Tuning a nanobody against a Candida auris DNA repair protein

The starting design was a nanobody modeled against 6-O-methylguanine-DNA methyltransferase from Candida auris, an enzyme that removes alkyl damage from guanine. Nothing was tested at the bench: the structures and all effects on binding are computed predictions.

Target sequence: MNSRLFYVHVPLPLGSALVVFDTEGTADKKGTVVYVAIGEWHSLVATMKRDFHKLGVCPRAKKLAGNRARASAVADIAAFLASPTEAHRQEISHKYLFGTKLQQRVWREIEAIPPGKSVTYTQLAARVGLGPLLARVVANAVGANRLAVVVPCHRVKRSDGGDGGFRWGLQIKRLLIEREKVLLREGETEKTKVEGEKT

Starting nanobody: QVQLQESGGGLVQAGGSLRLSCAASGRTFDTLVIGWFRQAPGTEREFVAAIQWKSGVAYYADSVKGRFTISIDKAKNTVYLQMNSLKPEDTAVYYCAAIDLDGGSGEWDYWGQGTQVTVSS

Structure prediction before any mutation:
Amino acid sequence: MNSRLFYVHVPLPLGSALVVFDTEGTADKKGTVVYVAIGEWHSLVATMKRDFHKLGVCPRAKKLAGNRARASAVADIAAFLASPTEAHRQEISHKYLFGTKLQQRVWREIEAIPPGKSVTYTQLAARVGLGPLLARVVANAVGANRLAVVVPCHRVKRSDGGDGGFRWGLQIKRLLIEREKVLLREGETEKTKVEGEKT
Amino acid sequence: QVQLQESGGGLVQAGGSLRLSCAASGRTFDTLVIGWFRQAPGTEREFVAAIQWKSGVAYYADSVKGRFTISIDKAKNTVYLQMNSLKPEDTAVYYCAAIDLDGGSGEWDYWGQGTQVTVSS
Repeated sequence: MNSRLFYVHVPLPLGSALVVFDTEGTADKKGTVVYVAIGEWHSLVATMKRDFHKLGVCPRAKKLAGNRARASAVADIAAFLASPTEAHRQEISHKYLFGTKLQQRVWREIEAIPPGKSVTYTQLAARVGLGPLLARVVANAVGANRLAVVVPCHRVKRSDGGDGGFRWGLQIKRLLIEREKVLLREGETEKTKVEGEKT
Repeated sequence: QVQLQESGGGLVQAGGSLRLSCAASGRTFDTLVIGWFRQAPGTEREFVAAIQWKSGVAYYADSVKGRFTISIDKAKNTVYLQMNSLKPEDTAVYYCAAIDLDGGSGEWDYWGQGTQVTVSS
């Protein structure tokens, strides 16, 4: 048992996700989410290995038959990535292995952006205590995100209304934004139906 | 280890319906994605539909969206593919398959033996 990092493949409608878990300090080797990337699987594996090599480690694909805590954590992140509702998000434990302290402050502010809402780079700079003229510094931090969807940087846009960047490509960014709109509309329809119809 | 058994194939006229079943057995399924692939003679196997066991979220190939529905009966450990508005180009051998998200390979490692679906004009 020499490696604490393991990765899994999660098929999604958008493509593949690669998720890395860190078992350090977790009960029953359950693991905490430390990396999420979306795209083409073989490219994701190669990129993940390069990113973790900078930390001096190599996550491994691992079968852990009979480990119920780990199986539950894997199932929870897979459900969240396929259907990123607030209920699913609440089941996800994550931590930052990457980034400077400033970058991690930016990521924490991004996590506060609700689904279906967006924030400009200038507004985000103000939220982390930087002046609006430092929006480019904040944009660099946003681009350094290693936790797709968990840190919802797809909700950050340019002040002129343009999309801005996204580490995993603009097509995936747009699909994530559209998926959130669909899920919010479905949630509003179900809530209205329950409150209005079956009483 | 997961074992998969398909049933429900047959001959149907264009515009008709069929429901395929995939009975799964083995250990717990919470980390499984179970789905369907199909292969017509002389073609590569193609993805049709899949569903995450735990969340119930389904995914569909564009060629079948709106016509096919995948679902789970957890009490029977069975995945269904309801195929409506069938067309001759839907004619193929249909395979149930599974990927274990905790398996580490990233591959669809578990396969049934296939069931023939034939849609006549």

Residues are numbered sequentially along each chain, with no antibody numbering scheme.

The nanobody sat across a target strand and a neighboring alanine-rich helical stretch. In CDR1, T31 rested on the target's A71, V74 and A75. In CDR2, Q52, S55 and V57 covered the target's A78, A79 and A82, K54 formed a salt bridge with its D76, and Y59 reached its P11, L12 and P13. In CDR3, I99 and L101 leaned on the target's P11, the G106 backbone hydrogen-bonded to its H9, and D102 paired with its R70. Each new design was built on, and compared with, the best so far, called the working design.

Design 1. I99→H replaced a CDR3 isoleucine that lay against P11 on the target strand. The predicted effect on affinity was strongly beneficial, and this became the working design. The histidine kept the P11 contact and added the target's H9, lying against it and hydrogen-bonding to both its side chain and backbone. A ring that can pack and make hydrogen bonds probably suits this strand better than a purely greasy group. Other contacts shifted too: the binder's K54 traded the target's D76 for S72, V57 gained A79 and S83, and S55 and L101 lost their contacts with A79 and P11, respectively.

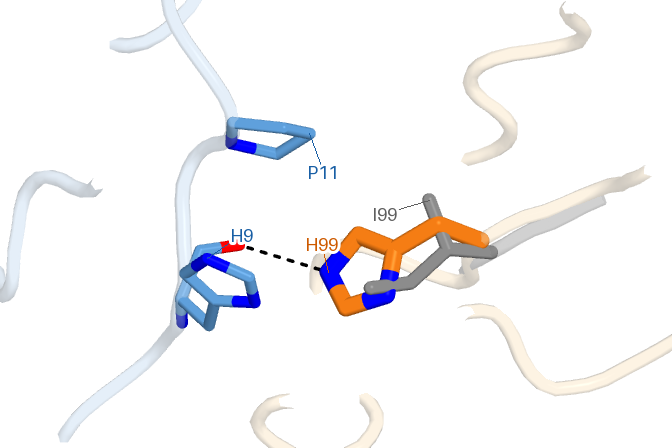
I99→H beside the target's H9 and P11, with the old side chain in gray, the new one in orange and target residues in blue. Here and below, any dashes link polar atoms that lie close in one sampled model; the text follows the consensus of the predictions, so the two can differ.

Design 2. T31→D put an acid in CDR1, where threonine had rested on the target's helical A71. Per the model, it probably impaired recognition of the target severely, and it was dropped. The variant could not be placed reliably, so there were no new contacts to read. A plausible explanation is that threonine's methyl group suited the small nonpolar alanine, whereas a carboxylate is costly to shield from water.

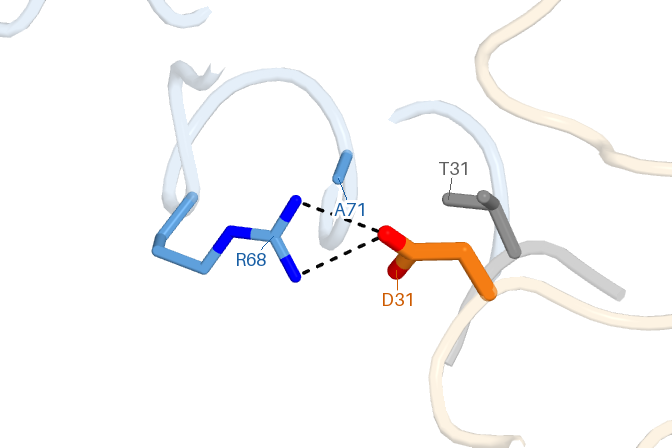
T31→D with the target's R68 and A71.

Design 3. Y59→L exchanged a CDR2 tyrosine that hydrogen-bonded to the backbone of the target's P11 and touched its P13 and A82. The modeling suggested that this greatly loosened binding versus the working design, so tyrosine stayed. No trustworthy binding arrangement emerged. Leucine is hydrophobic but has neither the hydroxyl nor the long, flat ring, and probably could not link the strand to the helix in the same way.

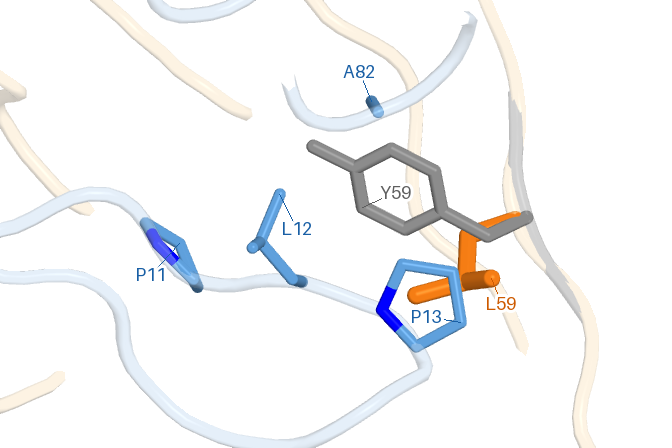
Y59→L, with the variant laid onto the earlier design's pose, near the target's P11, L12, P13 and A82.

Design 4. G106→W placed the largest side chain at a CDR3 glycine that only grazed the target's H9 and W41. With it introduced, the model showed looser binding, and it was set aside. The tryptophan did lie against the target's H9, W41 and H42, and its backbone hydrogen-bonded to H9, but the neighboring binder residue S105 lost its own backbone bond to H9. The added surface may not have repaid the disturbance to a loop that relied on glycine's flexibility.

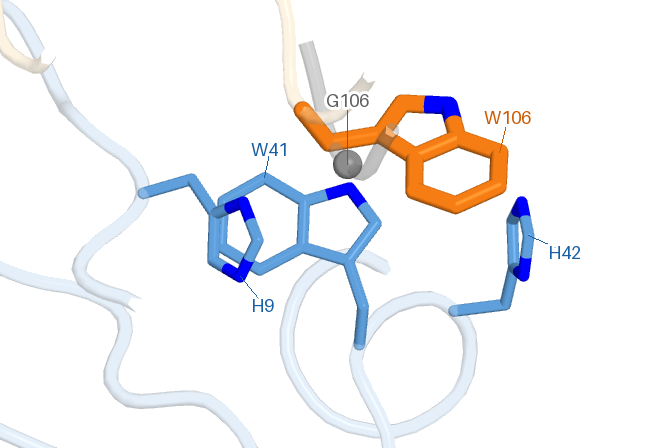
G106→W with the target's H9, W41 and H42.

Design 5. G104→K altered another CDR3 glycine, this one in light contact with the target's Y7, W41 and A61. Following the replacement, the target was predicted to be bound far worse than by the working design, so glycine remained. The lysine merely brushed the target's K63, and the backbone bond to H9 moved from the binder's S105 to G106. Like charges close together, a reshaped loop, or both could account for the loss.

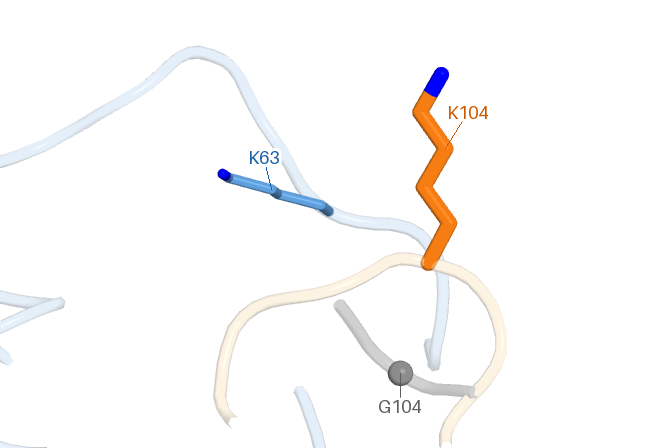
G104→K, with the old binder laid onto the new pose, near the target's K63.

Design 6. T31→S removed just a methyl group from the CDR1 threonine that sat on the target's A71. The computed effect on affinity was strongly detrimental, and threonine was retained. As with aspartate, the model found no dependable placement for the binder. Since serine is neutral and keeps the hydroxyl, charge alone could not explain both results. The shared loss of threonine's branched, methyl-bearing shape was the likelier cause.

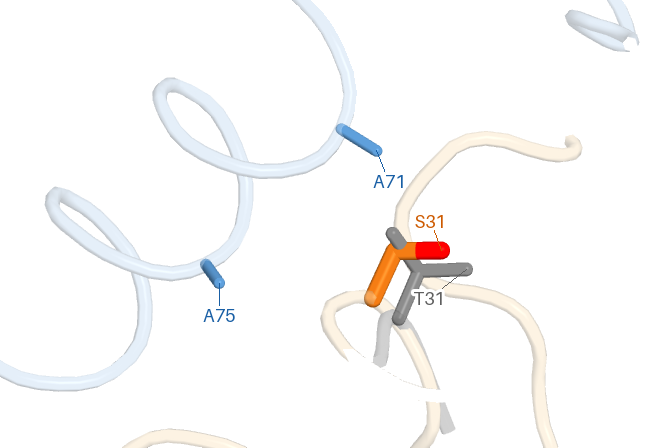
T31→S with the target's A71 and A75.

Design 7. L101→V shortened a CDR3 leucine that nestled among V10 on the target strand and V74 and A78 on the helix. According to the model, this probably did severe harm to recognition, and it was discarded. The position of the binder became uncertain. Valine is also greasy, but it is shorter and branches closer to the backbone, so it probably could not reach across this hydrophobic patch.

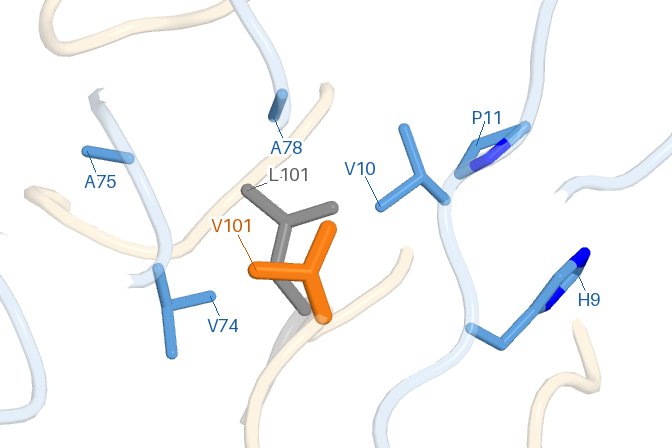
L101→V, with the variant laid onto the earlier design's pose, among the target's H9, V10, P11, V74, A75 and A78.

Design 8. D102→F swapped out a CDR3 aspartate that, in this working design, made only glancing contact with the target's V8, K62, K63, L64, R70 and V74. The modeled complex suggested looser binding, and the replacement was not kept. Phenylalanine settled against the target's K62, R70, A71 and V74, and its backbone hydrogen-bonded to K62. Despite that closer contact, a spot ringed by lysines and an arginine apparently preferred an acid to a bulky neutral ring.

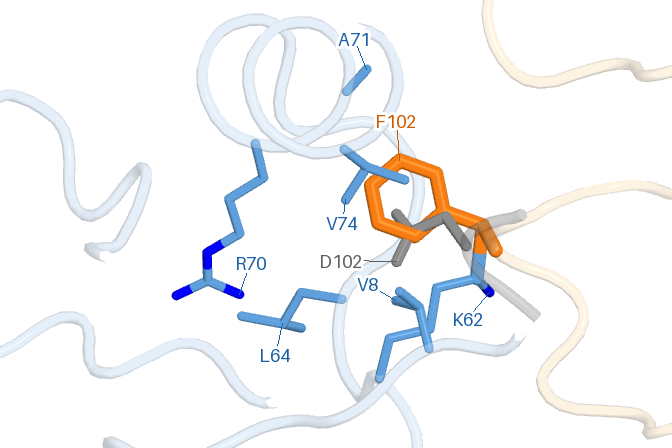
D102→F with the target's V8, K62, L64, R70, A71 and V74.

Design 9. G103→S added a small polar side chain at a CDR3 glycine that just skimmed the target's K63. Once it was introduced, the prediction was tighter binding, and this became the working design. Serine only lightly touched the target's A61 and K63, while the binder's V33 lost contact with P11, so the contacts did not explain the gain. Serine may have steadied the loop by limiting its backbone freedom.

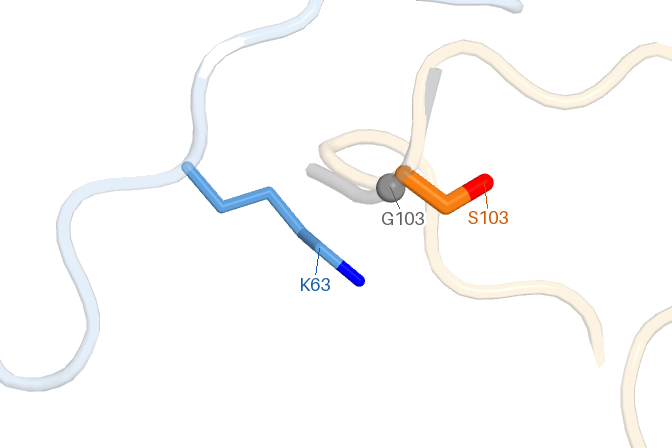
G103→S with the target's K63.

Design 10. L101→F enlarged the CDR3 leucine that touched the target's V10, V74 and A78 and shared a backbone-to-backbone hydrogen bond with its H9. After this replacement, the target was expected to be bound about as well as before, and leucine stayed. The ring preserved those interactions and also lay against H9 and P11. The binder's V33 regained P11, while its D102 touched K63 but lost the salt bridge with R70 seen in the working design. Taken with valine, this suggested that the patch needed at least leucine's reach, with no net reward for more bulk.

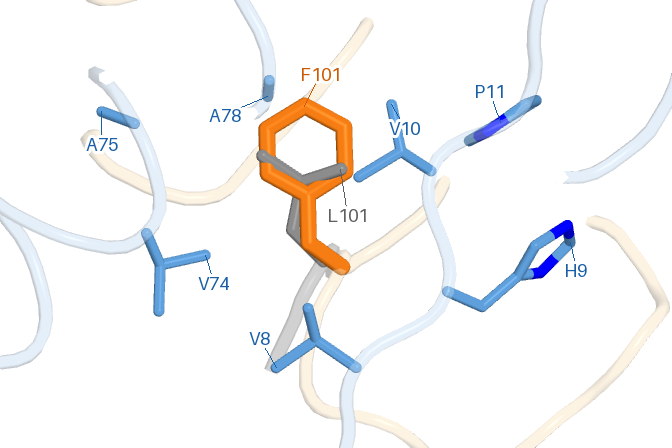
L101→F among the target's V8, H9, V10, P11, V74, A75 and A78.

Design 11. F29→W enlarged a CDR1 aromatic residue that had no consistent contact with the target. No appreciable effect on affinity was predicted, and the working design stood. Tryptophan made no lasting contact either, which probably explains why the extra size mattered so little.

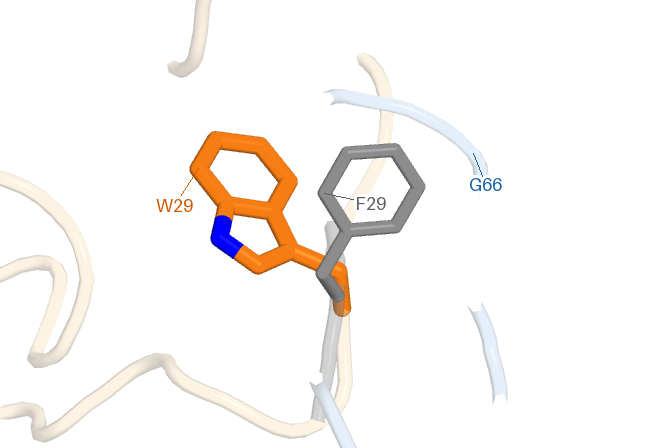
F29→W with the target's G66.

Design 12. Q52→F/D102→E changed two loops together. The CDR2 glutamine had touched the target's A78 and hydrogen-bonded to the backbone of A78 and A79, and the CDR3 aspartate had paired with its R70. Per the model, the pair probably left recognition intact, and it was not adopted. Phenylalanine traded the hydrogen bonds for nonpolar contact with the target's V10, A78 and A82. Glutamate touched V74 without bridging to R70, and the binder's V33 regained P11. New packing may have offset the lost polar interactions, but the two effects could not be separated.

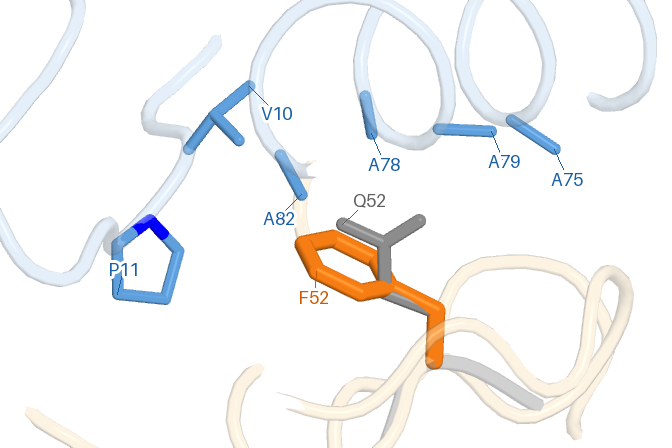
Q52→F with the target's V10, P11, A75, A78, A79 and A82.

Design 13. R27→Q/D102→E combined a replacement at a CDR1 arginine, which had no stable target contact, with a lengthening of the CDR3 acid paired with the target's R70. The modeled complex suggested tighter binding, and both replacements entered the working design. Glutamine likewise made no stable contact. This time glutamate kept the R70 salt bridge and also lay against the target's K63 and V74. Its extra reach may have helped, as might removing a positive charge from a binder facing a basic patch. Neither replacement was tried alone, so the credit belonged to the pair.

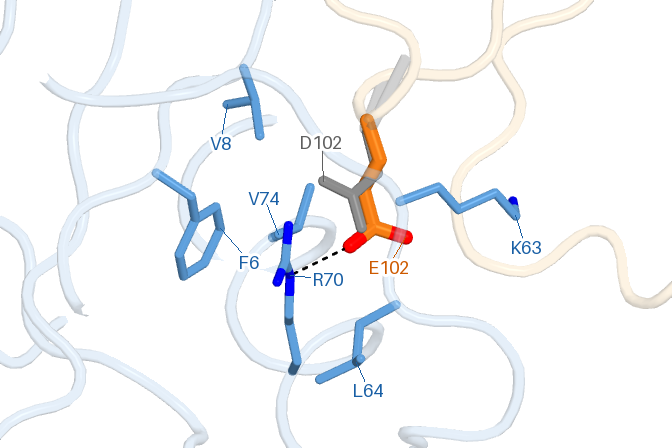
D102→E with the target's F6, V8, K63, L64, R70 and V74.

Design 14. Q52→M replaced the CDR2 glutamine that rested on the target's A78 and hydrogen-bonded to the backbone of A78 and A79. With methionine introduced, predicted binding held steady, so glutamine remained. Methionine gave up the hydrogen bonds and lay along the target's A78, A79 and A82, while the binder's K54 gained packing against S72. In line with the phenylalanine design, these alanines seemed to accept nonpolar contact about as readily as hydrogen bonding.

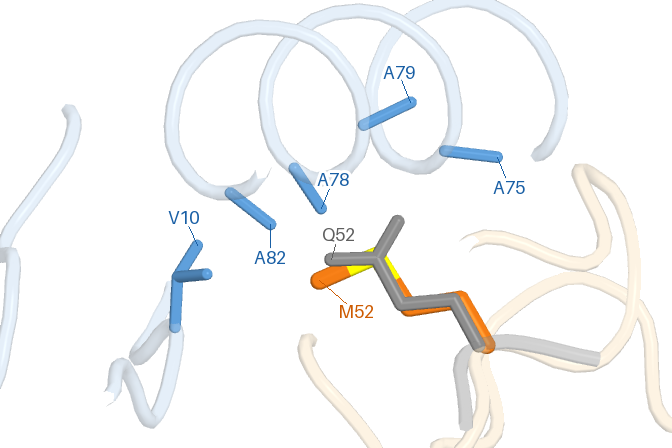
Q52→M with the target's V10, A75, A78, A79 and A82.

Design 15. D30→L made a hydrophobic residue of a CDR1 aspartate that scarcely reached the target's A75. Following it, the target was predicted to be bound about as well as by the working design, and it was not carried forward. Leucine met the target's A71 and S72, and the binder's K54 recovered its salt bridge with D76. These additions may have been too exposed to water to contribute much.

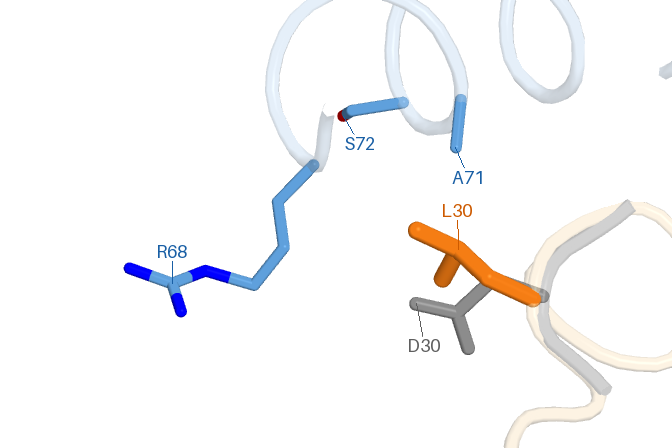
D30→L with the target's R68, A71 and S72.

The best overall was design 13, carrying R27→Q/I99→H/D102→E/G103→S. It was predicted to bind far better than the starting design, and its interface was modeled with confidence.

Final nanobody: QVQLQESGGGLVQAGGSLRLSCAASGQTFDTLVIGWFRQAPGTEREFVAAIQWKSGVAYYADSVKGRFTISIDKAKNTVYLQMNSLKPEDTAVYYCAAHDLESGSGEWDYWGQGTQVTVSS

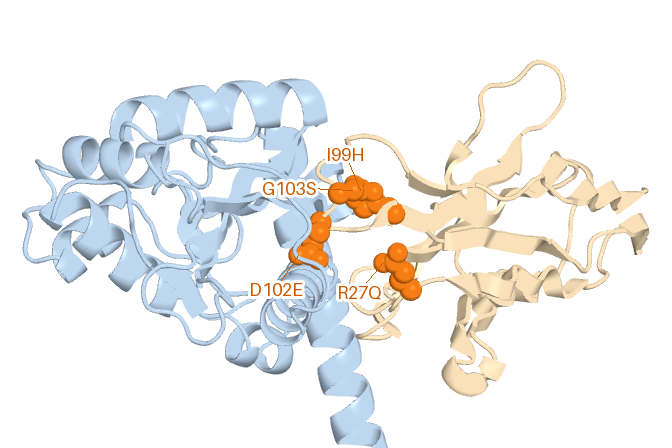
The whole final complex, with the target in pale blue, the binder in pale orange and the side chains that differ from the start as orange spheres.

For this target, the predictions favor a binder that holds the strand and the helix together. Along the strand, they favor histidine at binder position 99, packing and hydrogen-bonding at the target's H9, and tyrosine at 59, bonding to the P11 backbone. Position 101 needs a hydrophobic side chain, leucine or phenylalanine, long enough to span the target's V10, V74 and A78. On the helix, threonine is preferred at 31, against the target's A71. By the target's K63 and R70, an acid is favored at 102, with glutamate best when accompanied by glutamine at 27, and serine is preferred to glycine at 103.

Binder positions 29, 30 and 52 appear tolerant of the replacements tried. The predictions argue against aspartate or serine at 31, leucine at 59, valine at 101, phenylalanine at 102, and lysine or tryptophan in place of the glycines at 104 and 106, respectively. Extra contact from a bigger hydrophobic side chain was not, by itself, enough to improve predicted binding.